Interviewer: What surface does this nanobody cover on its target, the C-type lysozyme inhibitor domain-containing protein from Rhodoplanes elegans?

The target sequence is: MYITASAIVISLVVAAGAQEGQRLSCTGAMIEPTALAKTPQTIQVTVKSGNVSVDAGGKTTDARVVSNNTIQLKFEAGDLVGEYFHYTGQLFIIYPSGHLAQMTCSKK

The starting binder is: EVQLQASGGGLVQAGGSLRLSCAASRSLDGIIRTGWYRQAPGKQRELVASIFFNGRTYYPDSVKGRFAISRDNAENTVYLQMNSLKPEDTAVYYCNTWDLDLRSFWGQGTQVTVSS

Backbone model:
């Protein structure tokens, strides 16, 4: 990897949260409710019209955006809640079953 | 590294209540989930309550409505309030944390005995 002058340029775009159409490609683990086991997981998150679409394992869940700011994107669908942190690129989804997805995402 | 100390167990009659405490050796910042587990002789260890970093909780059906987990970040302590105790709740109770690096830490157990 390289450290260049272009990498030092500080962007002035810090006022907005996730943009319409923004896609996040996420990889990490699904942690069982018991916390004794975890499995690899991939998740795609797409921001659309005040909602997000969460695609995991071919299943798509639409979730309502609760908060969309420069710190985090929060969303929910019933008892499912998700939080994506812009600075670290981490995504957490807490399922009503007690499962926890812990992911690292890249923007597309 | 996190050291956990579980306490508050004891002997109680059926229908009674106990409050367990899980004190952490350092700040609970960076802890994604804390869970209470129990294990009776000859049985598998089972989860009885979880609390996540955002305050959301989870309970299996066997204890839902009777047990309540809570967290005090100022005291670095997680509590389990156990109400309407039954003889079937008799077990050694353990607490566990899961951190941002996906590392799991266990406390020593505390015995809960519910007499009929």
């Amino acid at each position: 990897m390289y450290i260049t002058a272009s990498a030092i340029v500080i962007s002035l775009v810090v006022a907005a949260g996730a943009q319409e159409g923004q896609r996040l490609s996420c990889t990490g683990a699904m942690i069982e409710p018991t916390a004794l086991a975890k499995t690899p997981q991939t998740i795609q998150v797409t921001v659309k019209s005040g909602n997000v679409s969460v695609d995991a394992g071919g299943k798509t869940t639409d979730a309502r955006v609760v908060s969309n700011n420069t710190i985090q994107l929060k969303f929910e669908a019933g008892d499912l809640v998700g939080e994506y942190f812009h600075y670290t690129g981490q995504l957490f989804i807490i399922y009503p079953s007690g499962h926890l997805a812990q992911m690292t995402c890249s923007k597309k | 590294e996190v050291q956990l100390q579980a306490s508050g167990g004891g002997l109680v009659q059926a229908g009674g209540s106990l409050r367990l405490s899980c004190a952490a050796s350092r700040s609970l910042d960076g802890i994604i989930r804390t869970g209470w587990y129990r294990q009776a002789p000859g049985k598998q260890r089972e989860l009885v309550a979880s609390i996540f970093f955002n305050g959301r909780t989870y309970y299996p059906d066997s204890v839902k409505g009777r047990f309540a987990i809570s967290r005090d970040n100022a005291e670095n302590t997680v509590y389990l309030q156990m109400n309407s105790l039954k003889p079937e709740d008799t077990a050694v109770y353990y607490c566990n944390t899961w951190d941002l690096d996906l590392r799991s830490f266990w406390g020593q157990g505390t015995q809960v005995t519910v007499s009929s």

Designer: It covers a strand face where target I31, V81, F92, I94 and L100 offer hydrophobic surface alongside polar E83 and Q102, plus a short helical turn at P33 and T34. Numbering is sequential along each chain, without an antibody scheme. All structures here, and all verdicts on whether binding rises, falls or holds, come from computation rather than measurement.

Interviewer: Binder F53 rests against target E83 and F92, while its CDR2 neighbor N54 grazes target V81, E83 and I94. Does F53→V + N54→R give better affinity than the starting design, our incumbent?

Designer: No, predicted affinity is far poorer. The mutant has no reliable placement on the target. Losing the ring may cost packing, but the arginine could also be responsible.

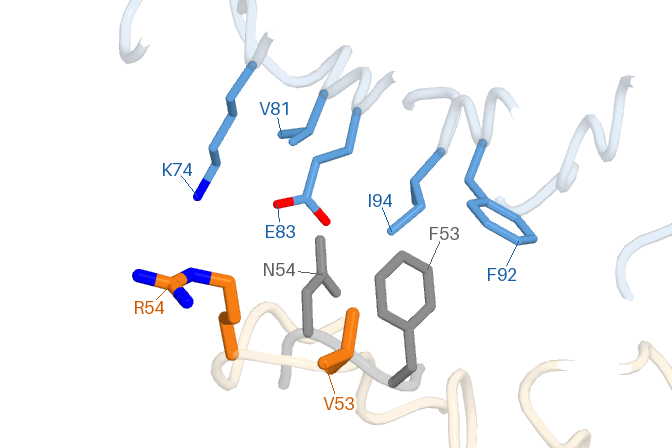
F53→V + N54→R near target V81, E83 and F92, with old side chains gray, new ones orange and target residues blue. These views use one predicted model apiece and draw its polar contacts as dashes; the description keeps to bonds found in a majority of the models.

Interviewer: Binder R33 hydrogen-bonds to the backbone of target E32 and P33, binder S50 brushes that proline, and binder R56 forms a salt bridge with target D79. Following R33→Q + S50→F + R56→F, how does binding compare?

Designer: It is predicted to be much worse than the incumbent's, and no convincing complex emerges. Lost polar contacts or crowding at position 50 might contribute.

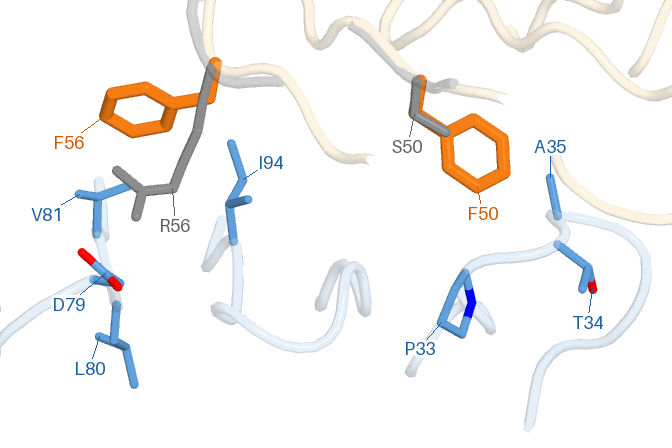
S50→F + R56→F, overlaid on the incumbent's pose, near target P33, D79 and V81.

Interviewer: Binder F53 meets target E83 and F92, and binder Y58 lies against target S97 and G98. Does F53→W + Y58→V improve binding, or is it a liability?

Designer: Neither; it is modelled as neutral, so the incumbent stays. The tryptophan hydrogen-bonds to target E83 and adds packing against I94, while the valine keeps only target G98. A gain may be offsetting a loss.

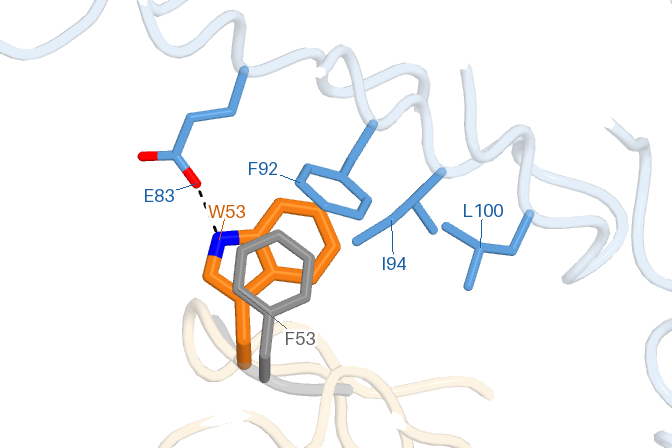
F53→W beside target E83, F92 and I94.

Interviewer: Binder R33 holds the target backbone at E32 and P33, and binder Y58 covers the target's S97 and G98 loop. Does R33→F + Y58→A reduce binding?

Designer: Yes, predicted binding falls sharply, with no dependable pose to inspect. Alanine probably leaves that loop uncovered, though the two changes cannot be separated.

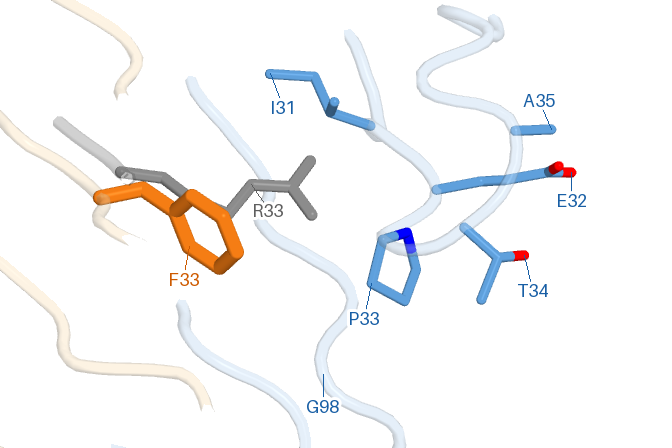
R33→F beside target I31, E32 and P33.

Interviewer: In CDR3, binder L100 touches target F92 and bonds through its backbone to target Q102, while binder D101 has no steady partner. Does binding get worse or better with L100→R + D101→W?

Designer: Better, the prediction says, and this becomes the incumbent. R100 only skims target T88, Q90 and Q102, and W101 makes no lasting contact, so their own contacts don't explain the gain. Shifts elsewhere might matter, such as binder L102 now reaching target I31.

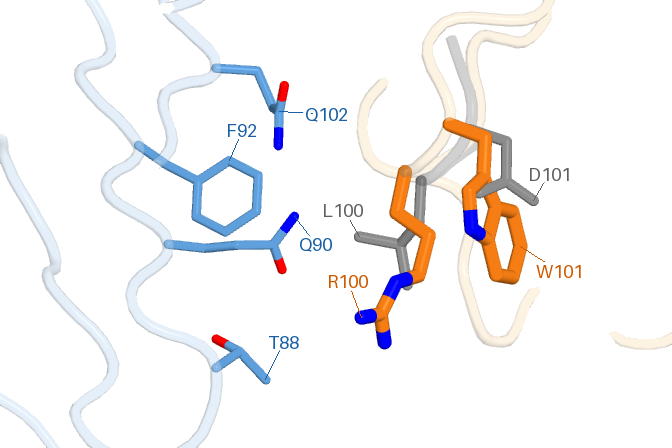
L100→R + D101→W near target T88, Q90, F92 and Q102.

Interviewer: Binder I32, in CDR1, sits on target F92, L100 and Q102, and binder F52 on target I94, G98 and L100. Does I32→L + F52→L give better affinity than the incumbent has?

Designer: No, computed affinity is much poorer, and the binding arrangement becomes uncertain. Both replacements are hydrophobic, which suggests this patch needs a particular shape as well.

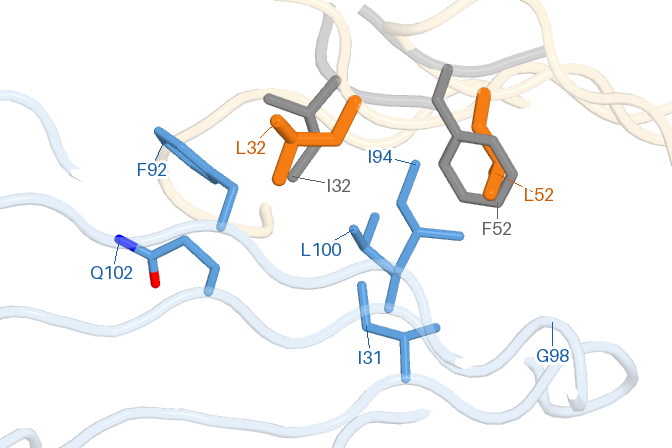
I32→L + F52→L near target F92, I94 and L100.

Interviewer: Binder R33 now bonds to the backbone of target E32 and G98 and leans on target P33. How does the binder compare after R33→L?

Designer: It is expected to bind better, and the change is kept. Leucine gives up those bonds and settles against target I31, while the binder's framework Y37 shifts its packing onto target P33 and L36. A nonpolar side chain plausibly suits this spot better than a charge that is costly to bury.

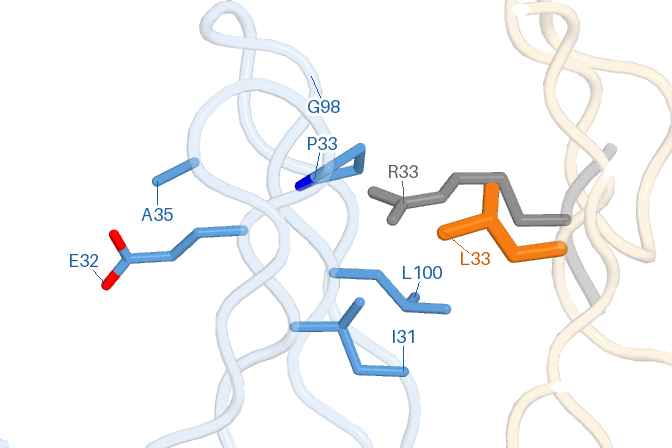
R33→L among target I31, E32, P33 and G98.

Interviewer: Binder I32 and F52 both still touch target L100, along with target F92 and I94 respectively. Is I32→V + F52→I an improvement or a liability?

Designer: A severe predicted liability. V32 retains only target F92, and I52 only target I94. The smaller side chains apparently cannot reach across the face to cover target L100.

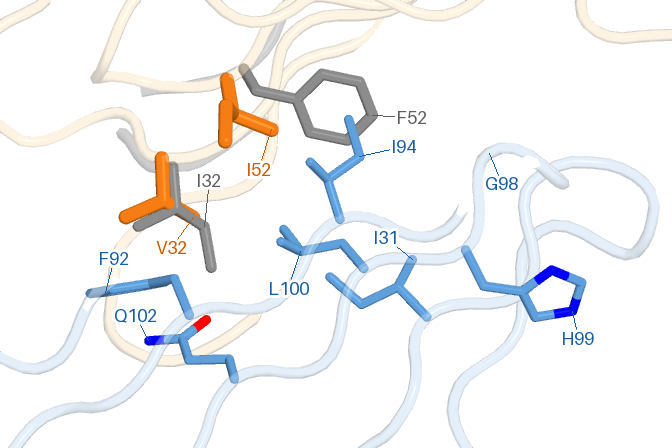
I32→V + F52→I near target F92, I94 and L100.

Interviewer: Binder F53 contacts target E83, F85 and F92, and the backbone of binder R100 bonds to target Q102. Does F53→H + R100→Y reduce binding?

Designer: Yes, modelled binding drops. The histidine hydrogen-bonds to target E83 but loses the aromatic packing, and binder N54 loses its own bond to that glutamate. The tyrosine keeps the backbone bond and reaches target F92, seemingly too little compensation.

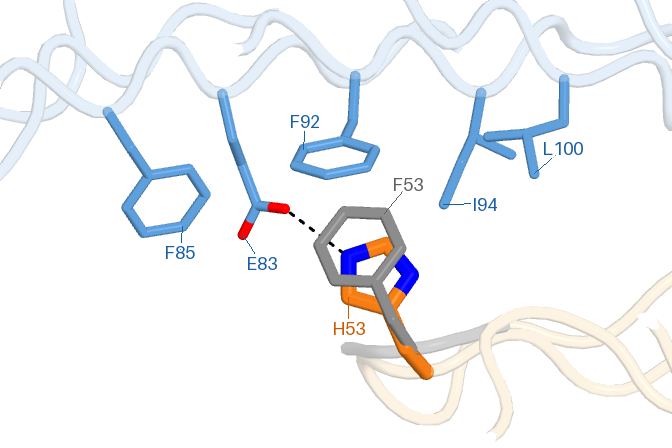
F53→H beside target E83, F85 and F92.

Interviewer: Binder R56 bonds to the backbone of target D79 and lies along target V81 and I94. Is binding worse or better with R56→D?

Designer: Far worse, by prediction, with no trustworthy pose. Aspartate is short and brings negative charge toward target D79, so lost packing and repulsion are both plausible.

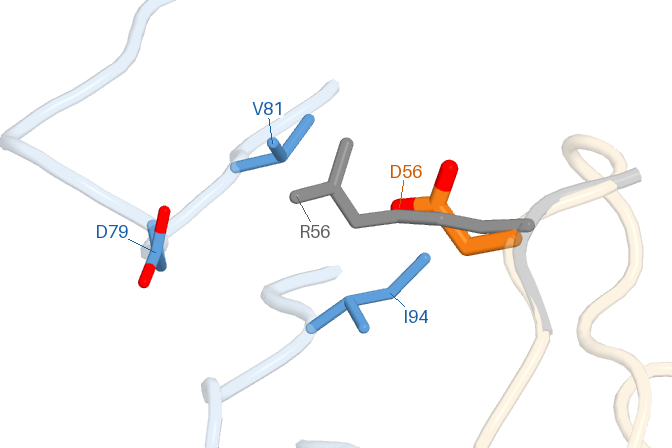
R56→D, overlaid on the incumbent's pose, near target D79, V81 and I94.

Interviewer: Binder Y58 still rests on target S97 and G98. Does Y58→N give better affinity?

Designer: No, poorer predicted affinity. Asparagine scarcely reaches target G98, and binder N54 and R56 lose contact with target E83 and V81, respectively. The ring may both cover the loop and steady CDR2.

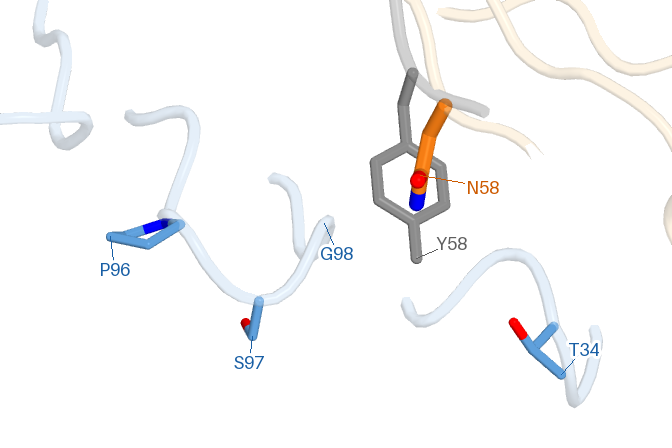
Y58→N beside target P96, S97 and G98.

Interviewer: Binder L33 touches target I31, while binder F52 and F53 cover the patch around target F92, I94 and L100. Following L33→A + F52→V + F53→M, how does the mutant compare?

Designer: It is computed to bind far worse than the incumbent and finds no clear docking position. Trimming the leucine and removing two rings probably sacrifices too much hydrophobic contact.

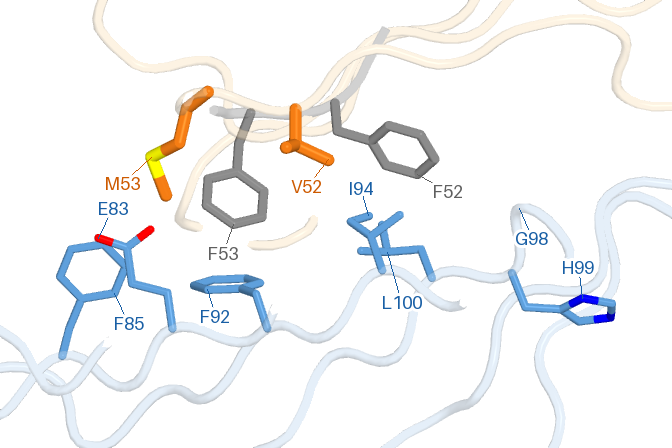
F52→V + F53→M near target F85, F92, I94 and L100.

Interviewer: Binder N54 hydrogen-bonds to target E83, and binder R56 to the backbone of target D79. Does N54→Q + R56→N help, or is it a liability?

Designer: It is a major liability in the model, which leaves the complex unresolved. Lengthening one side chain could misplace its amide, and shortening the other could uncover target V81.

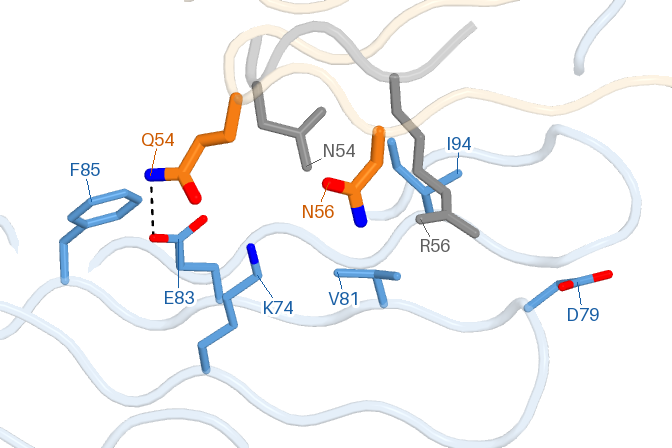
N54→Q + R56→N near target D79, V81 and E83.

Interviewer: Binder F52 and F53 span the target's hydrophobic face, and binder R100 has its backbone bond to target Q102. Does F52→I + F53→I + R100→N reduce binding?

Designer: Yes, greatly, according to the prediction, and no credible pose remains. Branched aliphatic side chains may be poor substitutes for flat rings, although no single change can be blamed.

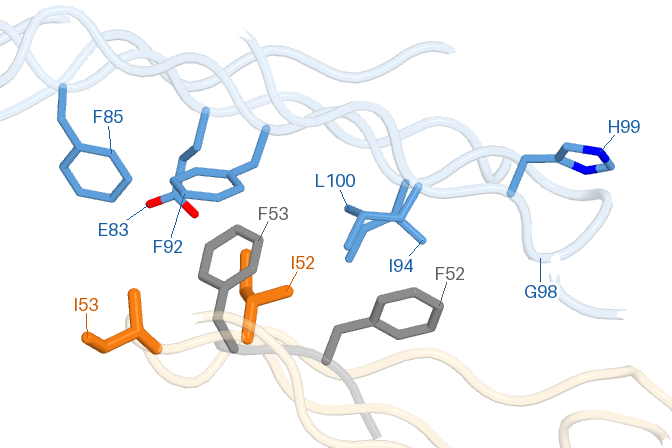
F52→I + F53→I near target F85, F92, I94 and L100.

Interviewer: Binder R56 contacts target D79, V81 and I94, binder R100 bonds to target Q102, and binder L102 touches target I31, K38 and Q102. Does binding get worse or better with R56→Y + R100→L + L102→Q?

Designer: Better, as modelled, and all three carry forward. Y56 rests on target V81, and the restored binder L100 keeps the backbone bond. Binder Q102 retains a backbone bond to target K38 and adds hydrogen bonds to both the backbone and side chain of target Q102. That pairing could explain the gain, but this mutant doesn't isolate it.

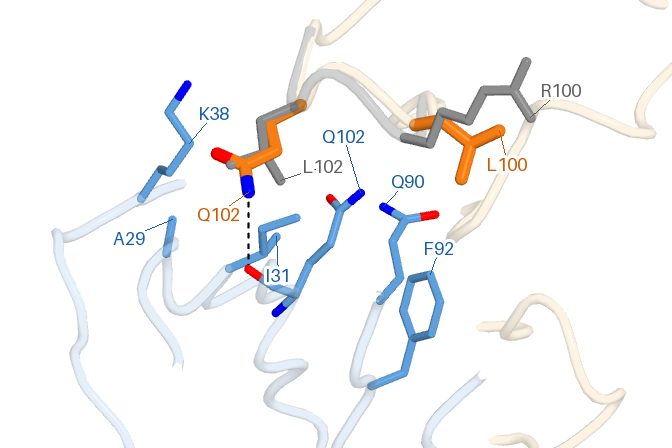
R100→L + L102→Q near target I31, K38 and Q102.

Interviewer: Binder Y58 now touches target T34 as well as S97 and G98. Does Y58→R beat the new incumbent's affinity?

Designer: No, expected affinity is far poorer. Arginine bonds to the backbone of target D79 instead, and binder L33 and Y37 lose their packing against target P33. The new bond apparently cannot replace the ring's support.

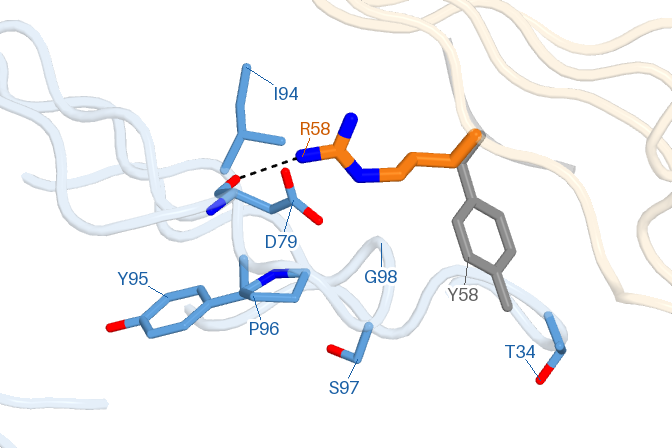
Y58→R among target T34, D79, S97 and G98.

Interviewer: Binder Y56 leans on target V81. How does binding compare after the reversal Y56→R?

Designer: It is predicted to be comparable, so tyrosine stays. Arginine forms a salt bridge with target E76 and lies against V81 and I94. Either residue seems adequate, suggesting that the preceding gain comes mainly from CDR3.

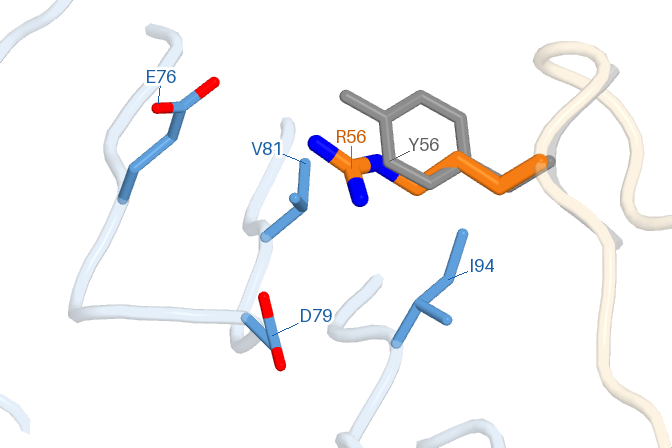
Y56→R near target E76, V81 and I94.

Interviewer: Binder Q102 packs against and hydrogen-bonds to target K38 and Q102. Does Q102→G improve binding, or is it a liability?

Designer: It is a large computed liability. Glycine only grazes target Q90 and Q102, the pose shifts, and binder I32 loses target L100 and Q102. The glutamine probably anchors CDR3, and glycine's flexibility may compound its loss.

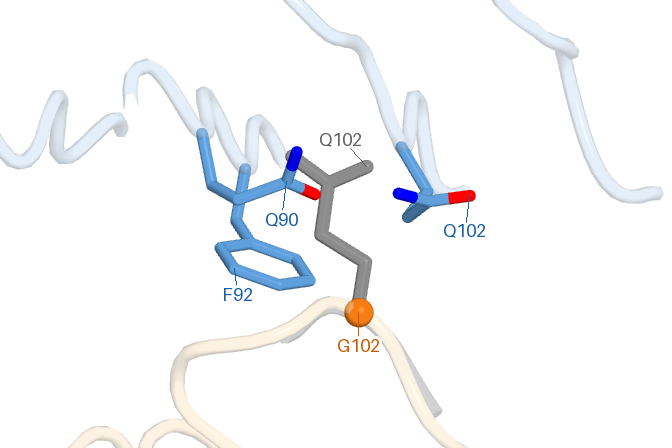
Q102→G near target Q90, F92 and Q102, with the incumbent overlaid on the mutant's pose.

Interviewer: Which design is best overall?

Designer: The one carrying R33→L + R56→Y + D101→W + L102→Q. It is predicted to bind far better than the start, with a confidently modelled interface.

Its sequence is: EVQLQASGGGLVQAGGSLRLSCAASRSLDGIILTGWYRQAPGKQRELVASIFFNGYTYYPDSVKGRFAISRDNAENTVYLQMNSLKPEDTAVYYCNTWDLWQRSFWGQGTQVTVSS

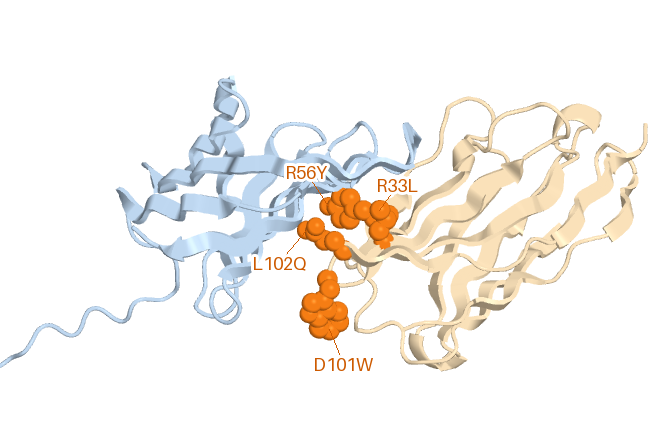
The whole final complex, with the target pale blue, the binder pale orange and side chains that differ from the start as orange spheres.

Interviewer: What does this target want from a binder?

Designer: The predictions favor closely fitted hydrophobic cover over target F92, I94 and L100, supplied by binder I32, F52 and F53. Tryptophan may also serve at 53, though all evidence at these positions comes from combined changes. They favor leucine over arginine at binder 33, beside the target's helical turn, and tyrosine at 58 against the target loop. Binder 56 suits tyrosine or arginine, both able to reach target V81. Amides serve the polar sites, with binder N54 meeting target E83 and binder Q102 meeting target Q102. Binder W101 has no evident contact role.

The predictions argue against shrinking or reshaping the central hydrophobic side chains into smaller aliphatic ones, and against aspartate at binder 56, asparagine or arginine at 58, and glycine at 102. On this surface, a new hydrogen bond looks like a poor trade when it costs a well-seated aromatic ring.